# Side-chain substitutions in a nanobody designed against a Paenibacillus DUF2642 protein

The target was a DUF2642 domain-containing protein from Paenibacillus, and the sequence used may represent one domain of it. The binder was a nanobody (VHH) of 126 residues, numbered here sequentially and not by an antibody scheme.

Target sequence: MSFAELLVSFIGRTVEVYFTNNPPIIGELISVESCYFTVQINNTYYYSPPVVVTIVVDQIDYIRVVA

Starting nanobody: QVQLVESGGGLVQPGGSLRLSCAASGSTFSIKAMGWYRQAPGKQRELVAHIDSGGSTNYADSVKGRFTISRDNAKNTVYLQMNSLKPEDTAVYYCNELDVIITPAGIPYPVPSDSWGQGTQVTVSS

Backbone model:
């Protein structure tokens, strides 16, 4: 089972995405493609709109799917 | 948000049996992997067993063949049946909803989340 196929089963879950040289990204897993996925970052303040970021699979160390 | 309540511990003689229960509330229990951990005095908390949402189980070598983890999704409860108890099994037992680690190259594996109950004491003594 590929990484993308596995990750699809967690769409809608909170994930922590860890990189070697960048701060982690934490948010809701929205979509999964073969080479990239998207995470929605929701600000804790209602004044700020949600941000959707595209993350390339080759650039991550690992993902922690929050229970 | 999740609350975990362990029960079923007690004092038992070597060779005896106990069944622990862990009731979970405030969670989507049916989709979560669950684990039992234990902590003896002066030791670090260690994994005893885990069960995924589909019912696949894994056990620490020290308890294989003696302990059985199971779940009842209708009751949001995970169980640990402990048979052939030894003094070395004396500990506080905790249940946990598990996070999952996924790497691009690896098989997914569970790790404990920050959600812990109060635990239940198991004492095996003659």
């Amino acid at each position: 089972m590929s990484f993308a196929e596995l990750l699809v089963s967690f769409i809608g879950r909170t994930v922590e995405v860890y990189f070697t040289n960048n701060p982690p990204i934490i948010g809701e897993l929205i979509s999964v493609e073969s080479c990239y996925f998207t995470v929605q970052i929701n600000n804790t303040y209602y004044y700020s709109p949600p941000v959707v970021v595209t993350i390339v699979v080759d650039q991550i160390d690992y993902i922690r799917v929050v229970a | 948000q999740v609350q975990l309540v362990e029960s079923g511990g007690g004092l038992v003689q070597p060779g005896g049996s106990l069944r622990l229960s862990c009731a979970a509330s405030g969670s989507t229990f049916s989709i979560k992997a669950m684990g039992w951990y234990r902590q003896a005095p002066g030791k670090q908390r260690e994994l005893v067993a885990h069960i995924d949402s589909g019912g696949s189980t894994n056990y620490a070598d020290s308890v294989k063949g003696r302990f059985t983890i199971s779940r009842d999704n209708a009751k949001n409860t995970v169980y640990l049946q402990m048979n052939s108890l030894k003094p070395e099994d004396t500990a506080v037992y905790y249940c946990n909803e598990l996070d999952v680690i996924i790497t691009p190259a690896g098989i997914p594996y569970p790790v404990p989340s920050d959600s812990w109950g109060q635990g239940t004491q198991v004492t095996v003594s003659s």

The site on the target combined a hydrophobic helical surface, including Phe3, Leu6, Leu7 and Phe10, with a strand running from Asp61 to Val65. It also took in Arg13, on another strand, and the chain's terminal residues, Val66 and Ala67. In the starting model, the nanobody's CDR1 lay against target Arg13 and Ala67, while CDR3 ran along the Asp61–Val65 strand and reached the helix.

Every structure and every effect on binding described here came from computation, not experiment. Each trial made one or more substitutions in the best design so far, called the template, and was compared with it.

## CDR1 and the base of CDR3

Trial 1 combined K32N in CDR1 with S113T in CDR3, and predicted binding was improved. Lys32 had placed its positive charge close to target Arg13. The neutral Asn32 formed a hydrogen bond with that arginine and still packed on target Ala67, although the lysine's bond to the Ala67 backbone was lost. Binder Glu97 also came to rest against Ala67, which position 113 only grazed as either serine or threonine. Relief of charge repulsion was a plausible cause, but neither substitution was tested alone. Both entered the template.

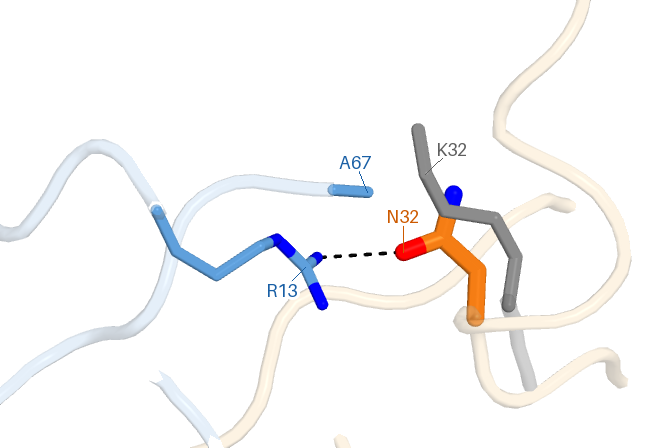
Close-up of K32N with target Arg13 and Ala67, showing the old side chain in gray, the new one in orange and the target's residues in blue. The close-ups each come from a single predicted structure, whose polar contacts are dashed; a bond that most other predictions lack is treated as absent in the text.

In trial 2, I31L left predicted binding essentially unchanged. Both isomers packed against target Arg13 and hydrogen-bonded to it through their own backbone. A main-chain bond needs no particular side chain, which may explain the tolerance. The template kept Ile31.

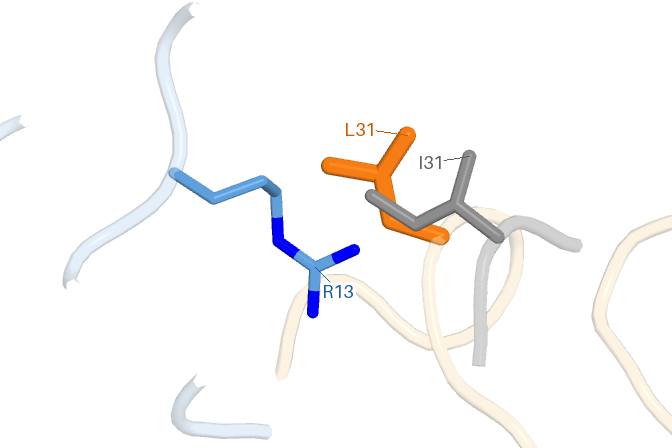
Close-up of I31L with target Arg13.

Trial 3 paired L98A with T113F, and the modelled interface deteriorated sharply. Binder Leu98 and Thr113 had each only brushed target Ala67, yet the variant could not be placed on the target with confidence. Such slight contacts did not explain the loss. Shrinking one side chain and enlarging the other may have disturbed the base of CDR3, and neither change was kept.

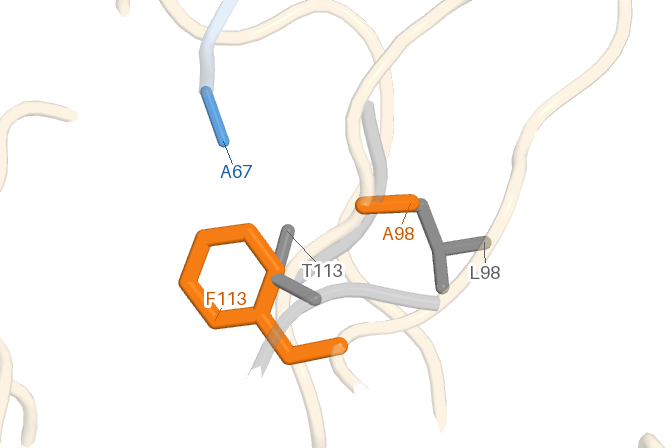
Close-up of T113F and L98A with target Ala67.

## CDR3 along the helix and strand

The G106P variant of trial 4 was a poorer predicted binder. Gly106 had made no consistent contact with the target. Pro106 packed on target Ser2 and Phe3, while binder Pro104 lost its own contact with Phe3. Glycine can adopt backbone angles closed to other residues, so the loop may have needed that freedom more than the added surface. Gly106 stayed.

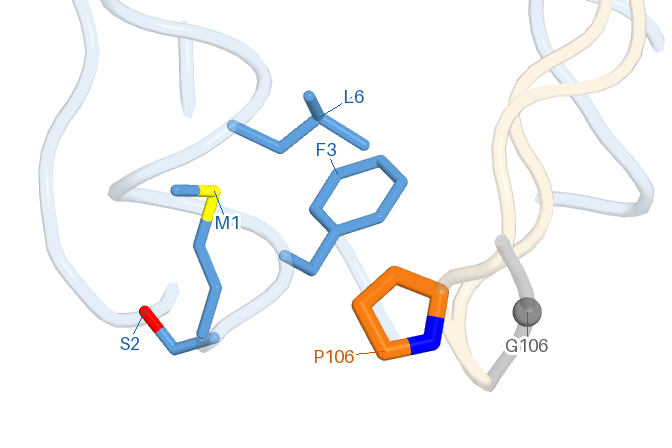
Close-up of G106P with target Met1, Ser2, Phe3 and Leu6.

Trial 5 introduced L98W, D99N and T113S, with a strongly negative predicted effect and no reliable bound model. Binder Asp99 had packed on target Arg64, formed a salt bridge with it and hydrogen-bonded to the backbone of Ala67. Asparagine has a similar shape but lacks the charge for a salt bridge. Positions 98 and 113 had been marginal contacts, although a bulky tryptophan could also have distorted the loop. The causes could not be separated, and the template stood.

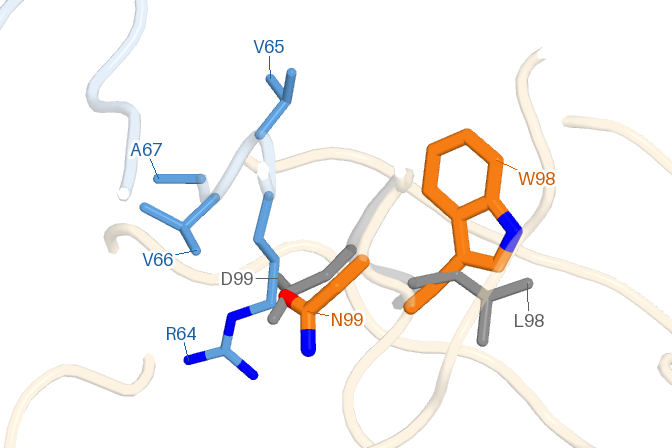
Close-up of D99N and L98W with target Arg64, Val65, Val66 and Ala67.

With P108V alone, in trial 6, the modelled interface improved. Valine packed on target Leu6, as proline had, while binder Ile102 lost its contact with target Val65 and binder Pro104 its contact with target Phe3. The contacts therefore offered no clear explanation. Removing the proline ring may have let a hydrophobic side chain settle more comfortably on the helix. Val108 was carried forward.

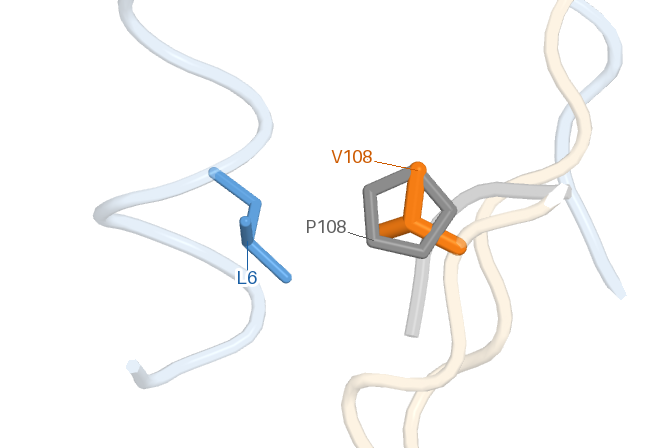
Close-up of P108V with target Leu6.

Trial 7 made N32S and T103Q, and predicted binding was reduced. The shorter Ser32 had only faint contact with target Arg13 and Ala67, lacking both the hydrogen bond and the packing of Asn32. Gln103, like Thr103, merely skirted target Phe3, Asp61 and Tyr62, and binder Ile102 regained its contact with target Val65. The loss at position 32 seemed the likelier cause, though it was not isolated. Both substitutions were discarded.

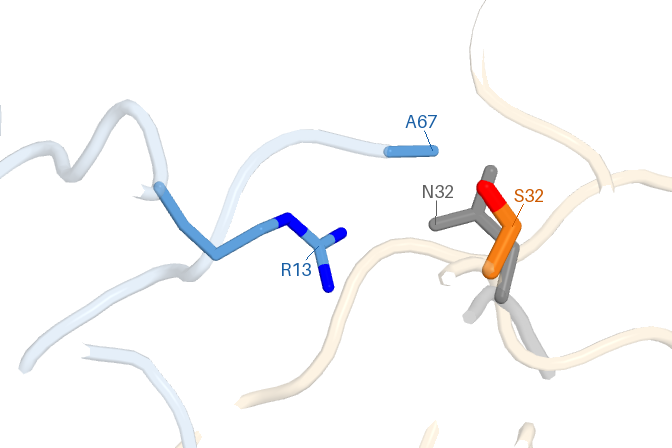
Close-up of N32S with target Arg13 and Ala67.

The combination of T103D, G106D and P112I in trial 8 underperformed badly in silico and gave no trustworthy placement. The original residues had touched the target only lightly: Thr103 at Phe3, Asp61 and Tyr62, Gly106 at Met1 and Leu6, and Pro112 at Arg64. New carboxylates near a hydrophobic helix and the acidic target Asp61 could have been unfavorable, as could the loss of a loop glycine and proline. None was retained.

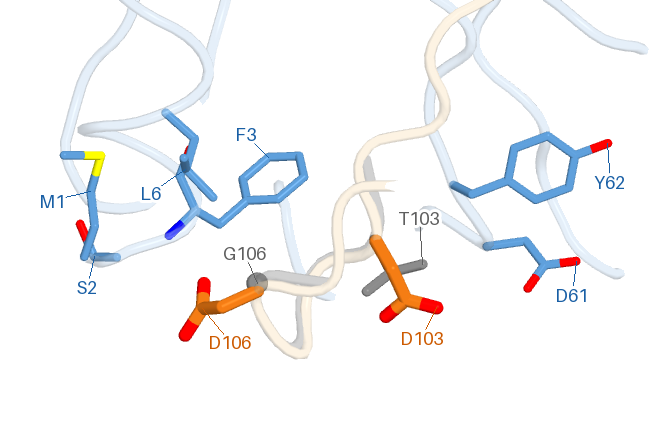
Close-up of G106D and T103D with target Met1, Ser2, Phe3, Leu6, Asp61 and Tyr62.

Trial 9 brought together T103V, P104L and V108I, producing a much poorer predicted binder. Yet hydrophobic contact grew. Leu104 packed on target Phe3, Val57 and Ile60, where proline had packed only on Ile60. Ile108 reached target Phe10 as well as Leu6, binder Ile102 gained target Leu7, and Val103 remained as peripheral as threonine. These gains did not account for the result. Pro104 may have helped to hold the loop's shape, but it was never replaced alone. The template was unaltered.

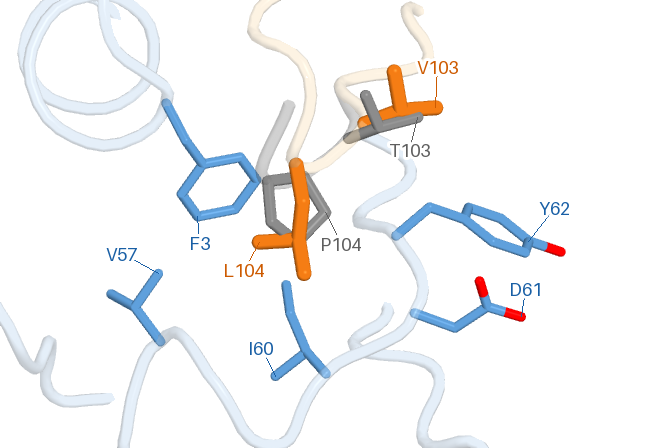
Close-up of P104L and T103V with target Phe3, Val57, Ile60, Asp61 and Tyr62.

## The surface around target Arg13 and Ala67

Trial 10 combined I31R, E97D and V108M, and the variant outperformed the template in silico. Arg31 kept the packing and backbone hydrogen bond with target Arg13, despite bringing a like charge close to it. Asp97 packed on target Ala67, as glutamate had. On the helix, Met108 covered target Leu6 and Phe10, and binder Ile102 added target Leu7.

Methionine's flexible chain may have suited that surface, but the same helix contacts had appeared with Ile108 in trial 9, so they did not guarantee a gain. No substitution could be credited individually, and all three joined the template.

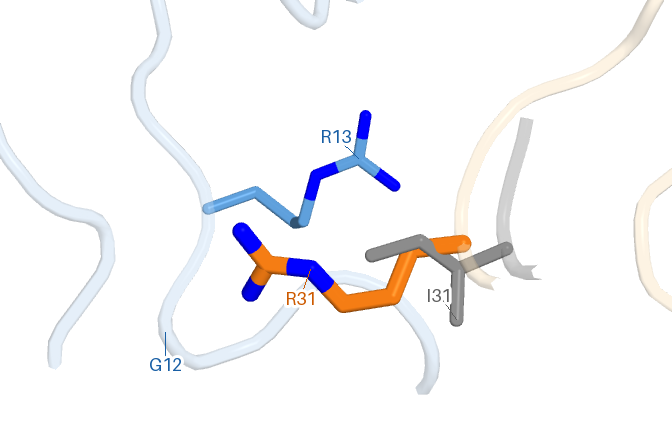
Close-up of I31R with target Gly12 and Arg13.

In trial 11, R31E, N32D and D97G greatly reduced predicted binding. Asp32 formed a salt bridge with target Arg13 but lacked the asparagine's packing on Ala67. Glu31 no longer held on to Arg13, and Gly97, without a side chain, lost Ala67. Binder Pro112 gained a backbone hydrogen bond to target Arg64. Charge complementarity apparently could not make up for the lost packing, and the variant was set aside.

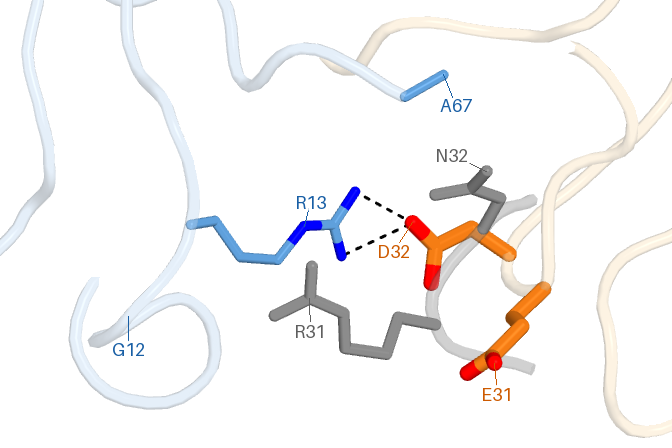
Close-up of N32D and R31E with target Gly12, Arg13 and Ala67.

The single substitution L98I, in trial 12, had a large negative predicted effect. Both side chains made only glancing contact with target Ala67, so the interface gave no explanation. Isoleucine branches closer to the backbone than leucine and may have fitted poorly at the base of CDR3. A structural role for Leu98 would also be consistent with trials 3 and 5, and it was retained.

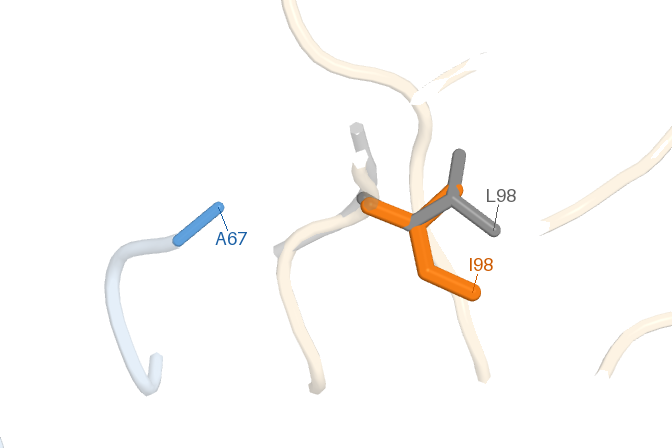
Close-up of L98I with target Ala67.

## The target strand and its neighboring helix

Trial 13 joined N32S to I101P, and the modelled interface deteriorated severely, leaving no dependable complex. Binder Asn32 had engaged target Arg13 and Ala67, and Ile101 had packed on target Tyr62 and Arg64. Ile101 also lay between binder Val100 and Ile102, whose backbones hydrogen-bonded to target Val65 and Ile63. Proline suits such strand pairing poorly. Because N32S had accompanied a smaller loss in trial 7, the proline was the stronger suspect. Neither was adopted.

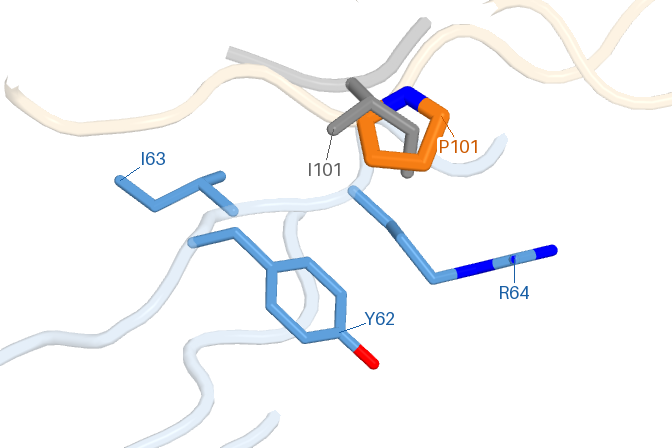
Close-up of I101P with target Tyr62, Ile63 and Arg64.

Predicted binding fell steeply in trial 14, which made L98E, I101L and G106L. Glu98 remained marginal at target Ala67, and Leu101 preserved the packing on target Tyr62 and Arg64. Leu106 pressed on target Ser2 and Phe3, which glycine had only skimmed. Elsewhere, binder Asp97, Ile102 and Pro104 lost their contacts with target Ala67, Leu7 and Ile60, respectively. Such scattered losses suggested that the loop had shifted, and the template was kept.

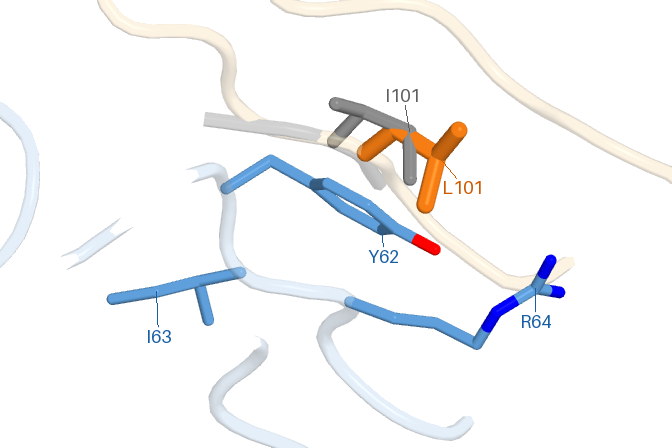
Close-up of I101L with target Tyr62, Ile63 and Arg64.

Trial 15 tested G106L by itself, and it underperformed in silico, though less severely. Leu106 again packed on target Ser2 and Phe3, while binder Ile102 exchanged target Leu7 for Val65. As with proline, added contact at position 106 came with a predicted cost, which supported a need for glycine's small size or flexibility. The comparison also implied that L98E, I101L or both had deepened the loss in trial 14. Gly106 remained.

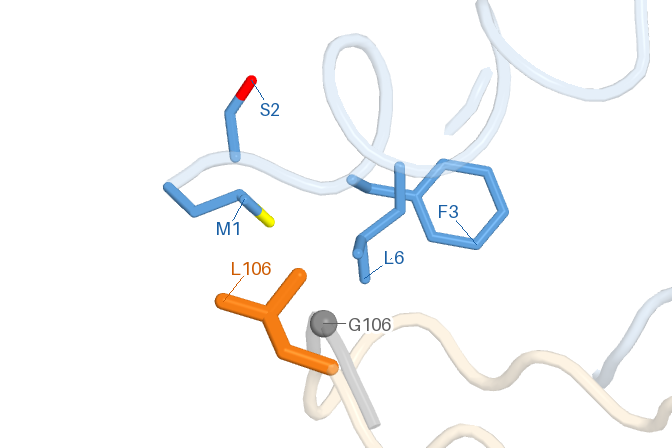
Close-up of G106L with target Met1, Ser2, Phe3 and Leu6.

D99Y, in trial 16, gave a far poorer predicted binder. Tyrosine packed on target Arg64 and Val66 but lost the aspartate's salt bridge to Arg64 and hydrogen bond to the Ala67 backbone. Binder Val100 gained packing on target Val65, whereas binder Asn32 and Asp97 lost target Ala67, and binder Ile102 lost target Leu7. Together with trial 5, this suggested that a compact, negatively charged side chain anchored the region. Asp99 was kept.

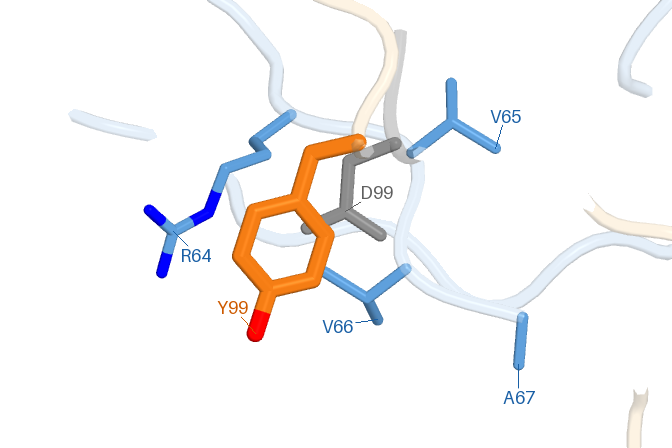
Close-up of D99Y with target Arg64, Val65, Val66 and Ala67.

The predicted effect of I107L in trial 17 was about neutral. Either residue made only fleeting contact with target Leu6, so exchanging the isomers probably altered little at the interface. Ile107 stayed in the template.

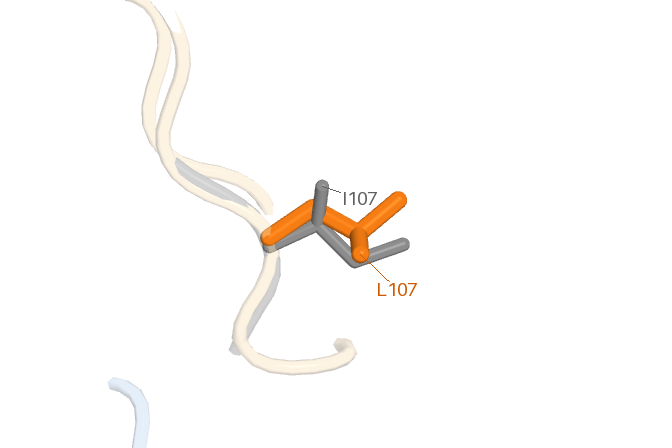
Close-up of I107L, with no target residue near enough to be drawn.

Trial 18 paired I102F with P112A, and the modelled interface deteriorated greatly. Phe102 retained the isoleucine's packing on target Phe3, Leu6, Leu7 and Phe10 and its backbone bond to Ile63, and it added Val65. However, binder Met108 lost target Leu6, perhaps crowded by the aromatic ring. Ala112 was as marginal at target Arg64 as proline had been, but could have loosened the loop. The two effects were not separated, and both substitutions were rejected.

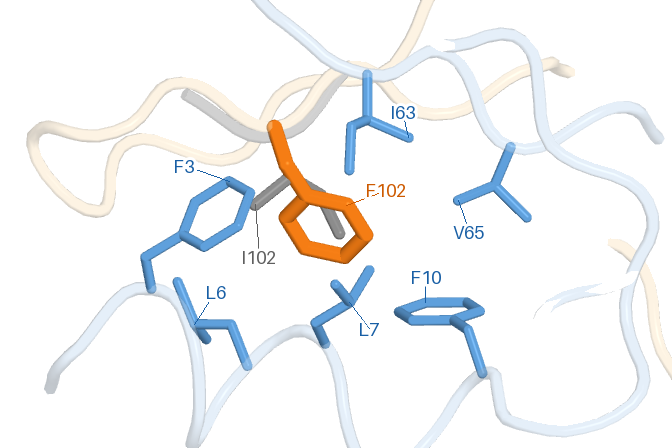
Close-up of I102F with target Phe3, Leu6, Leu7, Phe10, Ile63 and Val65.

## The resulting interface

The best design was the template from trial 10, which differed from the start by I31R, K32N, E97D, P108M and S113T. Its predicted binding was much improved over that of the starting nanobody, and its interface was modelled with confidence.

Final nanobody: QVQLVESGGGLVQPGGSLRLSCAASGSTFSRNAMGWYRQAPGKQRELVAHIDSGGSTNYADSVKGRFTISRDNAKNTVYLQMNSLKPEDTAVYYCNDLDVIITPAGIMYPVPTDSWGQGTQVTVSS

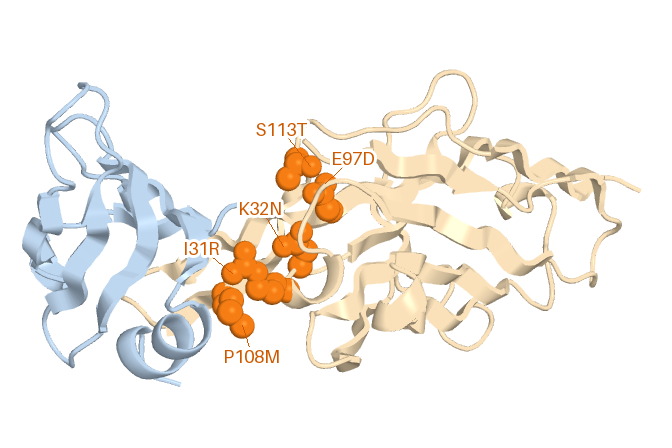
The whole final complex, with the target in pale blue, the binder in pale orange and the side chains that differ from the start as orange spheres.

Along the target strand, the predictions favored backbone pairing through binder Val100 and Ile102, an aliphatic residue at position 101 against target Tyr62 and Arg64, and Asp99 to meet the charge of Arg64. On the target helix, they favored Ile102 among Phe3, Leu6, Leu7 and Phe10, supported by a hydrophobic residue at position 108, where valine outperformed proline in silico and methionine featured in the best design. Near target Arg13 and Ala67, the preferred arrangement had a neutral, hydrogen-bonding Asn32, with side chains at binder positions 31 and 97 that maintained packing.

The predictions also favored keeping Leu98 and Gly106, which scarcely touched the target but probably shaped CDR3. With less certainty, because they were tested only in combination, they argued against replacing Pro104 or Pro112, placing proline in the paired strand, enlarging Ile102, or adding acidic residues to CDR1 or the tip of CDR3. Extra contact was a poor guide to predicted binding, and the models favored keeping the anchoring contacts and the loop residues that appeared to position them.